# Mutating a nanobody against the transcriptional regulator SlyA

The nanobody covered a surface of bacterial SlyA made of a helix bearing aromatic and acidic side chains, the end of another helix with its adjoining loop, and nearby strands.

Target sequence: MGQVFKWLSILGRLSNVYADQQFKELNINSSHHVFIIHICINPGITQDKLKTLIYVHPSNITRALDYLEKEEYLTRETFVNDKRTSRLYPTEKAYKAFDTINKVMSDWETMITEDMTEEQAAEFLTLLKQAGNKGTEYFFGR

Starting nanobody: QVQLVESGGGLVQAGGSLRLSCAASGSIGIIYAMGWYRQAPGKQRELVAAINDDGDINYADSVKGRFTLSRDNAKNTVYLQMNSLKPEDTAVYYCNVVSDRSYWGQGTQVTVSS

Predicted structure:
């Protein structure tokens, strides 16, 4: 039987290659798009809250947010009473990128499930979510 | 297809109130956020208030305490109660719904006269 670890690693690498190619015109890559998604669905999210939603090393979060701000995908608002906390707001550029990012991710899903029936693709997603939730529990708690 | 129906704009004297509503209809998947942005002439569009699917609401500092955002999940409708209106609140107000993509209303004019 195929090894789950092997095939997840292959699929992960290929999805990054696909994302890097598809996001080139946005001047972002596979290390950026998840931030745009989360900021668009949670306008005004704090950087601390964002850490709980994105499963990457904290130093990568700061670097990615600085880049995305420089590229005008987000703005920051620092409150006078809490200088340690900034809120992140999507720009119009971010909302346009959000649409493109979701299309690219959807197209990728369609391509890798092309030889599956609709029922098989739905079960595949369900099982991936179950395994992903277990991985999240292991690394980030409960 | 998602359609947004905005209502409630108009002309009001300073200190007055308006209530905006925005109803989302059509083939709507999961709604992650709903809210309002505004754009005054010659300025960038800015967030006024947004609510996410967890129920967290974020307000622009300039409207905190005066505006109240609420949502009716059964109707996929968001409301913006705008009290103590100021001439600086004069703008086109746009409904925003974030789902499989970002959706924007056509905008409704709010004019606050002094």
């Amino acid at each position: 039987m195929g090894q789950v670890f092997k095939w997840l690693s292959i699929l992960g690498r290929l999805s990054n290659v696909y994302a890097d190619q598809q996001f080139k015109e946005l001047n972002i890559n596979s290390s950026h798009h998840v931030f745009i998604i989360h900021i668009c669905i949670n306008p005004g999210i704090t950087q601390d809250k964002l850490k709980t939603l994105i499963y990457v090393h904290p130093s990568n979060i700061t670097r990615a947010l600085d880049y995305l701000e420089k590229e005008e995908y987000l703005t920051r608002e620092t409150f006078v009473n809490d200088k340690r906390t900034s809120r992140l707001y999507p720009t119009e550029k971010a909302y346009k990128a959000f649409d493109t990012i979701n299309k690219v991710m959807s197209d990728w899903e369609t391509m890798i499930t092309e030889d599956m029936t609709e029922e098989q693709a739905a079960e595949f997603l369900t099982l991936l979510k179950q395994a992903g939730n277990k991985g999240t529990e292991y690394f980030f708690g409960r | 297809q998602v359609q947004l129906v905005e209502s409630g704009g108009g002309l009001v004297q300073a200190g007055g109130s308006l209530r905006l509503s925005c109803a989302a209809s059509g083939s709507i998947g999961i709604i992650y956020a709903m809210g309002w942005y505004r754009q005054a002439p010659g300025k960038q569009r800015e967030l006024v208030a947004a609510i996410n699917d967890d129920g967290d609401i974020n307000y622009a500092d300039s409207v905190k305490g005066r505006f109240t955002l609420s949502r009716d999940n059964a109707k996929n409708t968001v409301y913006l109660q705008m009290n103590s209106l100021k001439p600086e609140d004069t703008a086109v107000y746009y409904c925003n719904v974030v789902s499989d993509r970002s959706y924007w209303g056509q905008g409704t004019q709010v004019t606050v006269s002094s």

Residues are numbered sequentially along each chain, without an antibody numbering scheme. Initially, the binder's CDR1 lay against target I41, and CDR2 met target N42, P43, G44 and R87. CDR3 followed the target helix from Y95 to N102, while framework Y37 and W104 also contacted target Y95.

All structures and binding effects were computed, and none was tested experimentally. Each round mutated the incumbent, the best design so far, which was replaced only by a predicted improvement.

## Round 1: N52H, S99N and S102R

These mutations were predicted to be strongly affinity-reducing. Binder N52 had hydrogen-bonded to target N42, and binder S102 to target Y95 and D99, whereas S99 had only grazed the target. The variant could not be placed reliably, so disruption of those bonds was only a possible cause.

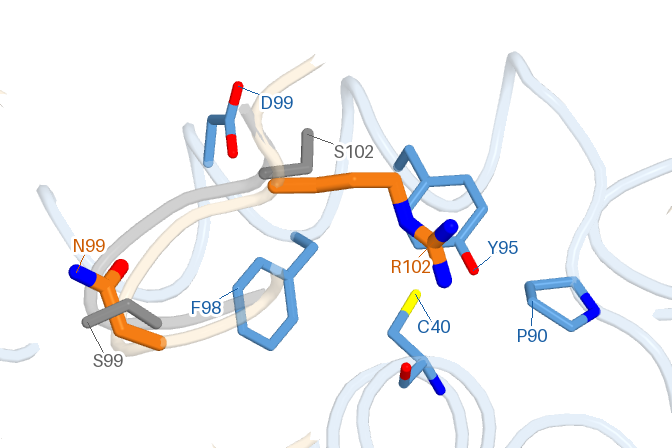
S102R and S99N overlaid on the earlier pose near target Y95, F98 and D99, with old side chains gray, new ones orange and target residues blue. The close-ups each come from a single predicted structure, whose polar contacts are dashed; the discussion ignores those that don't recur across predictions.

## Round 2: Y32G

Upon Y32G, the complex was predicted to form more readily. The CDR1 tyrosine had rested against target I41, which glycine hardly reached, but binder L47 and A50 gained contact with target P43. Removing the ring may have let the binder settle closer to this loop. Y32G was carried forward.

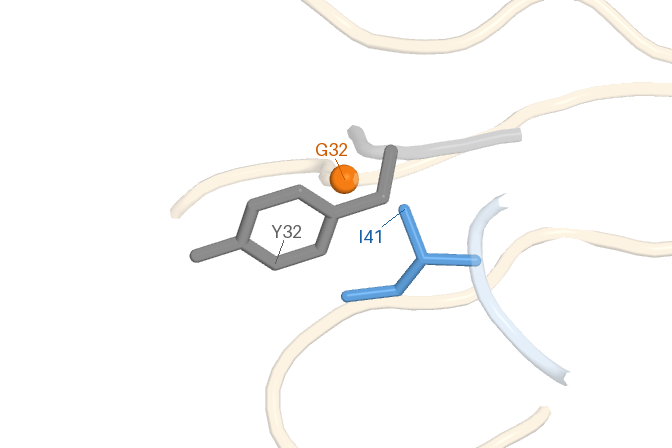
Y32G beside target I41.

## Round 3: D100R

With D100R, the modeled binder appeared to bind about as tightly, and the incumbent stayed. This CDR3 position hydrogen-bonded to target N102 through its backbone before and after, which probably explained its tolerance of charge reversal. Nearby, binder S102 lost a hydrogen bond to target D99.

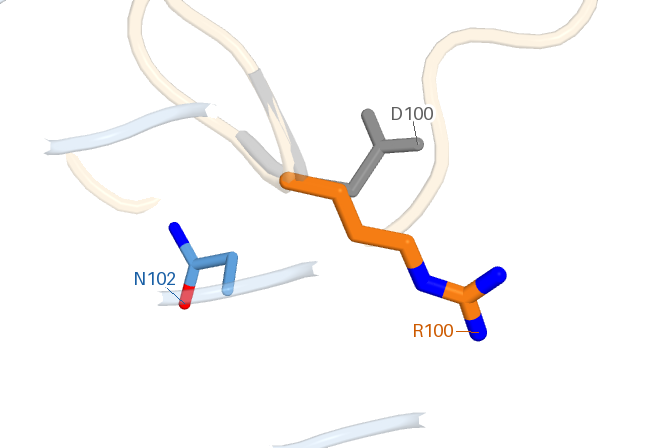
D100R beside target N102.

## Round 4: R101I

The R101I variant's predicted binding was weaker than the incumbent's. Both side chains lay against target D99, so the contacts alone did not explain the loss. A positive charge may have suited that acidic neighbor better than a hydrocarbon did.

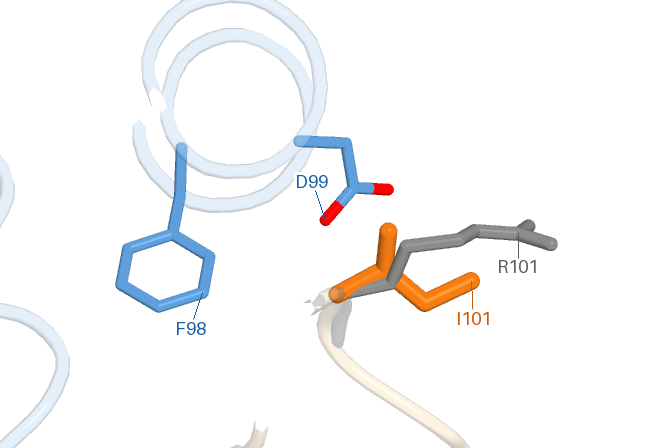
R101I beside target F98 and D99.

## Round 5: N52I, V98D, S99K and S102V

The sequence containing these mutations was predicted to bind far more loosely, with no dependable binding geometry. It lacked the side chains that had hydrogen-bonded to target N42 and D99, and carried a charge where binder V98 had met target F98. Any of these changes could have contributed.

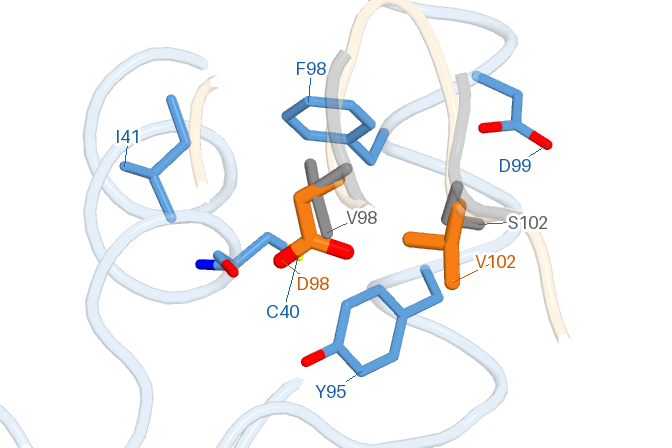
S102V and V98D overlaid on the earlier pose near target Y95, F98 and D99.

## Round 6: I30T, D53E, D100R and S102A

With these mutations introduced, predicted affinity rose, and all four were retained. Binder positions 30 and 53 made no steady contact before or after, and R100 kept the backbone bond to target N102. Binder A102 lost serine's side-chain bond to target D99 but preserved the backbone bond and the contact with target Y95. Binder R45 stopped packing against target E92. These changes offered no clear explanation for the gain.

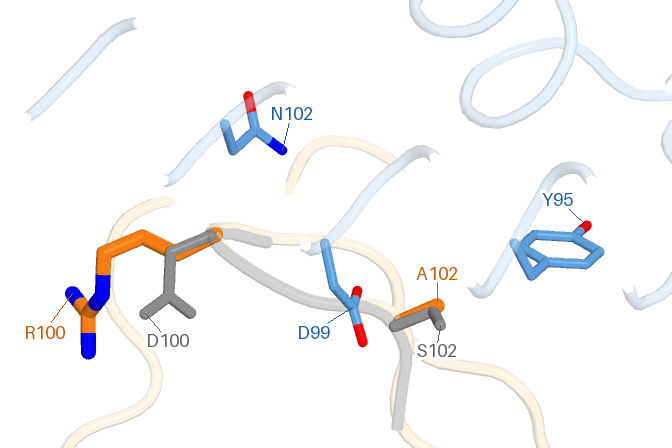
S102A and D100R near target Y95, D99 and N102.

## Round 7: A102I

A102I was predicted to be strongly affinity-reducing. Alanine had sat against target Y95 with its backbone bonded to target D99, whereas isoleucine gave no trustworthy complex. Its beta branch, a fork immediately beside the backbone, may have crowded this close approach.

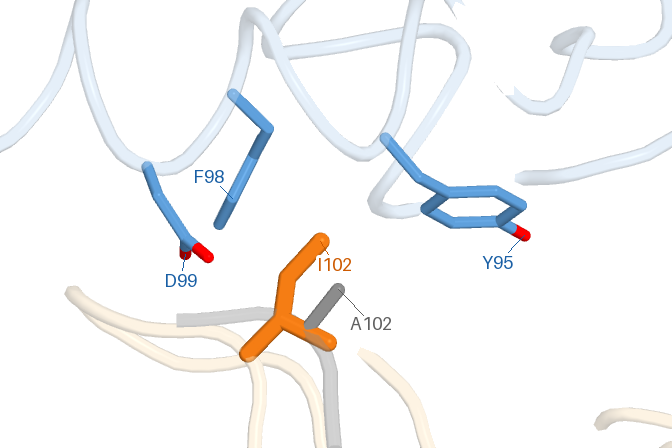
A102I near target Y95, F98 and D99.

## Round 8: A33I, V98I, S99K and R101K

Upon these mutations, the complex was predicted to form far less readily, and its arrangement was uncertain. Binder A33 and V98 had touched target I41 and F98, respectively, and R101 by now formed a salt bridge with target D99. Hydrophobicity and charge were conserved at those positions, suggesting a problem of shape or of the added lysine at binder position 99.

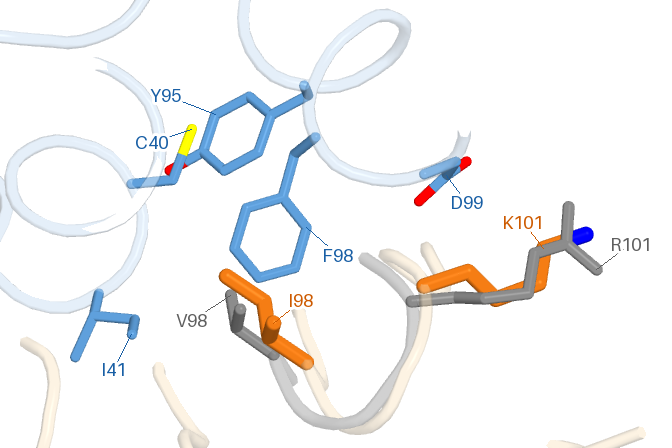
V98I and R101K near target Y95, F98 and D99.

## Round 9: A50D

With A50D, the modeled binder appeared to bind far less tightly and had no well-defined placement. The CDR2 alanine's methyl group had rested on target P43. Aspartate probably fitted poorly because burying a carboxylate against proline strips away water without supplying a bonding partner.

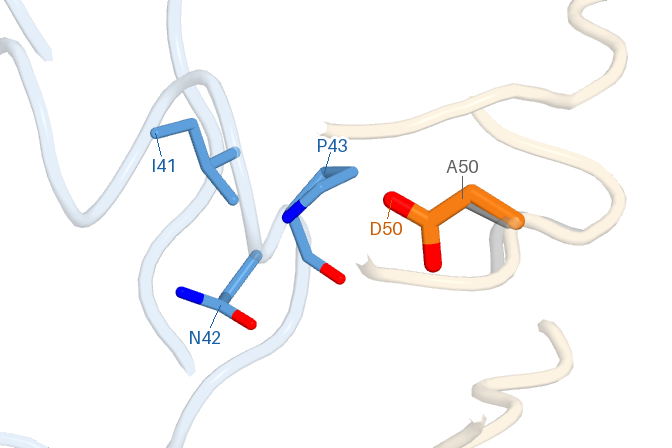
A50D overlaid on the earlier pose near target I41, N42 and P43.

## Round 10: D56R, V98F, R100K and A102S

This variant's predicted binding was far weaker than the incumbent's, leaving its contacts uncertain. Binder D56 had only brushed target K49, R100 had bonded through its backbone, and serine had previously been accommodated at 102. Crowding of target F98 by the binder's new phenylalanine was therefore plausible, though never isolated.

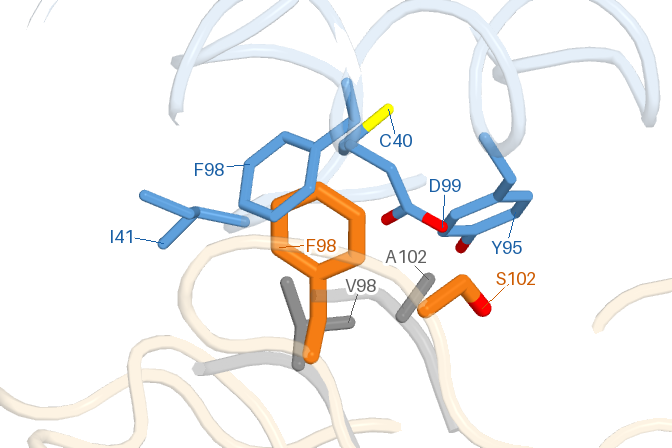
V98F and A102S overlaid on the earlier pose near target Y95, F98 and D99.

## Round 11: G32A, A33Y and D56N

The sequence containing these mutations was predicted to bind much more loosely, and no convincing complex emerged. Two small CDR1 residues beside target I41 had grown together, perhaps obstructing the approach to the neighboring loop.

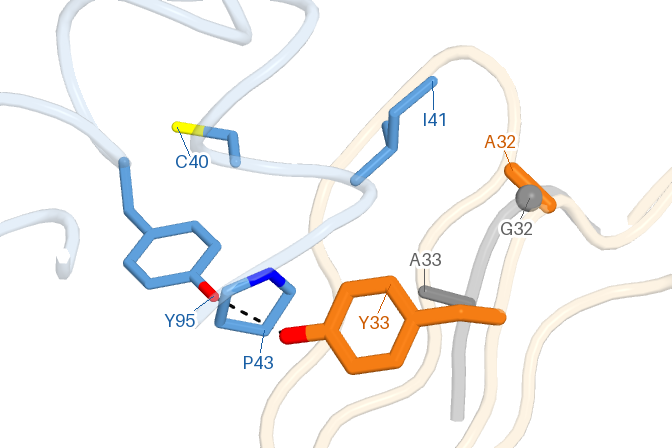
A33Y and G32A near target C40, I41 and P43.

## Round 12: N58M, N96W and V98A

With these mutations introduced, predicted affinity fell sharply, and the binder's placement became unclear. Binder N58 had hydrogen-bonded to the backbone of target P43, and binder N96 to target Y95. Replacing both amides probably sacrificed those bonds, while alanine offered target F98 less surface.

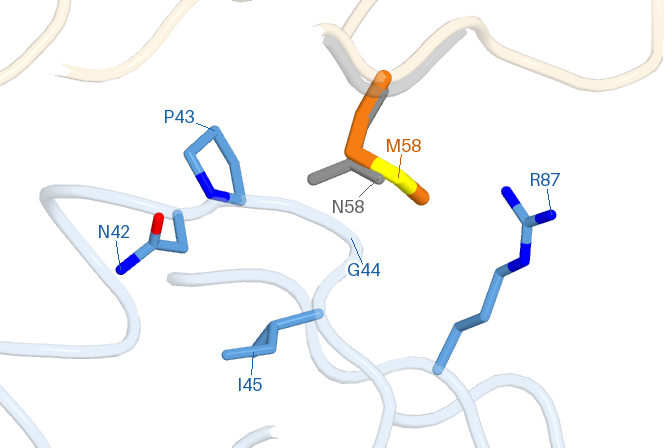
N58M overlaid on the earlier pose near target P43, G44 and R87.

## Round 13: N52H, S99H and A102G

This combination was predicted to be strongly affinity-reducing and yielded no reliable structure. Binder H52 may have failed to reproduce asparagine's bond to target N42, while glycine removed the methyl group facing target Y95 and may have loosened CDR3.

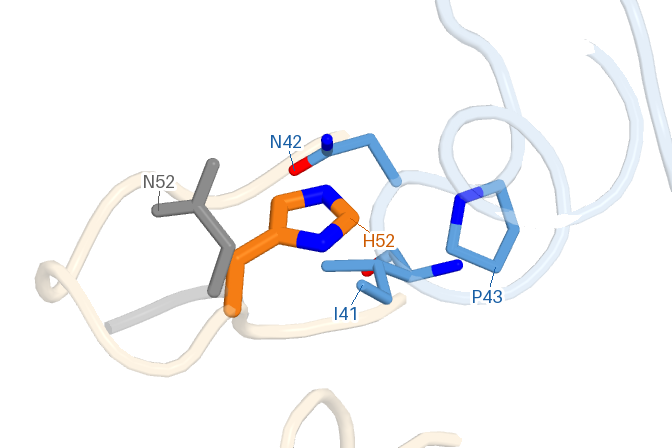
N52H near target I41, N42 and P43.

## Round 14: G32Y, A33Y and A102S

Upon these mutations, the complex was predicted to form far less readily, with no settled geometry. Binder Y32 and S102 had both been accommodated in the starting design, so suspicion fell on the new ring at 33 beside target I41, alone or combined with its neighbor.

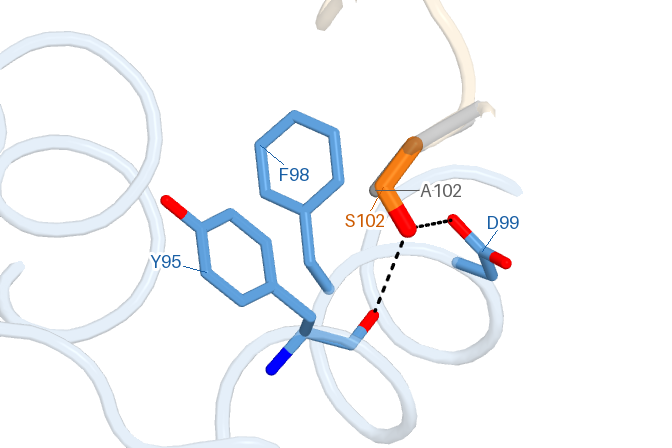
A102S near target Y95, F98 and D99.

## Round 15: D56G, Y59L, N96S and R101L

With these mutations, the modeled binder appeared to bind much less tightly and could not be positioned with confidence. R101L removed the charge that had paired with target D99, and N96S shortened a hydrogen-bonding partner of target Y95. Binder Y59 had bonded to target R87 through its backbone, making it a less obvious cause.

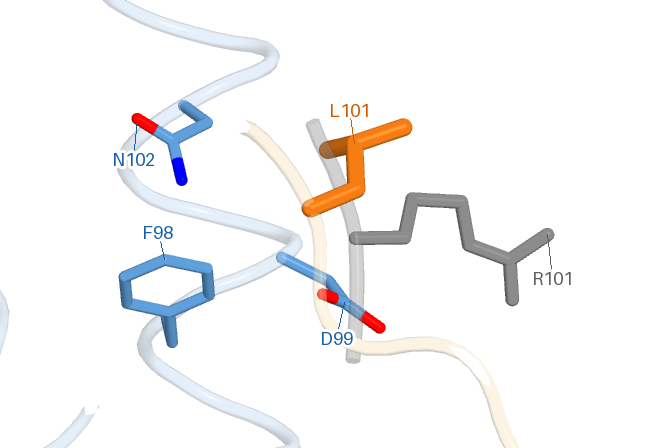
R101L near target F98, D99 and N102.

## Round 16: G32R, A50W, N58Y and V98Q

This variant's predicted binding was far weaker than the incumbent's, and its interface was unresolved. Three larger side chains may have overfilled the space along target I41, P43 and G44, while glutamine replaced the hydrophobic partner of target F98.

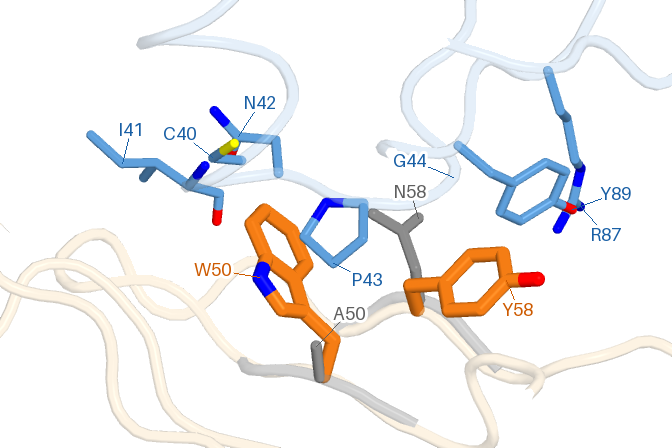
N58Y and A50W overlaid on the earlier pose near target P43, G44, R87 and Y89.

## Round 17: A33M, Y59D and A102H

The sequence containing these mutations was predicted to bind more tightly and became the incumbent. Binder M33 reached target P43 as well as I41, perhaps because a flexible, unbranched chain fitted where isoleucine or tyrosine might not. Binder D59 kept the backbone bond to target R87.

Binder H102 preserved alanine's contacts, added hydrogen bonds to target E92, D99 and the Y95 backbone, and lay against target K96 and D99. Size alone was thus unlikely to explain the A102I result, and histidine's flat, polar ring seemed suited to this acidic helix. Binder V98 also gained contact with target Y95, and binder W104 a hydrogen bond to target E92. No single mutation could be credited.

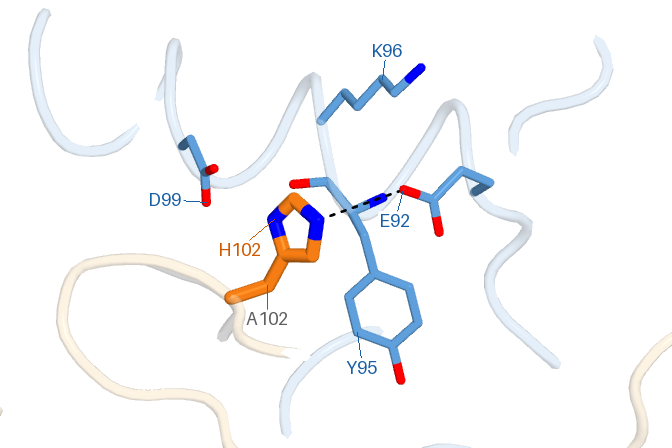
A102H among target E92, Y95, K96 and D99.

## I30T, Y32G, A33M, D53E, Y59D, D100R and S102H together

The best design combined rounds 2, 6 and 17, and its predicted binding was far better than the starting nanobody's.

Final nanobody: QVQLVESGGGLVQAGGSLRLSCAASGSIGTIGMMGWYRQAPGKQRELVAAINEDGDINDADSVKGRFTLSRDNAKNTVYLQMNSLKPEDTAVYYCNVVSRRHYWGQGTQVTVSS

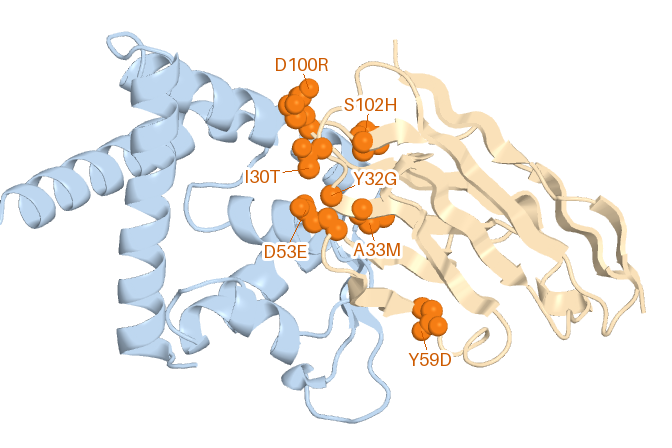
The final complex, with SlyA pale blue, the binder pale orange and side chains differing from the start as orange spheres.

## What SlyA wants from a binder

Along the target helix, the predictions favored surrounding Y95 with binder Y37, N96, V98, H102 and W104, with V98 also covering target F98. Positive binder residues R45 and R101 paired with target E92 and D99, respectively, and H102 hydrogen-bonded to both acids.

Around target I41 to G44, they favored a binder with glycine at 32, flexible methionine at 33, nonpolar L47 and A50, and hydrogen-bonding asparagines at 52 and 58. Binder positions 59 and 100 bonded through their backbones and accepted quite different side chains.

Single mutations argued against binder tyrosine at 32, aspartate at 50, and isoleucine at 101 or 102. Tyrosine at 33 and replacements at 52, 58, 96, 98 or 99 also accompanied large predicted losses, but only in combinations, so the case for avoiding each was less certain.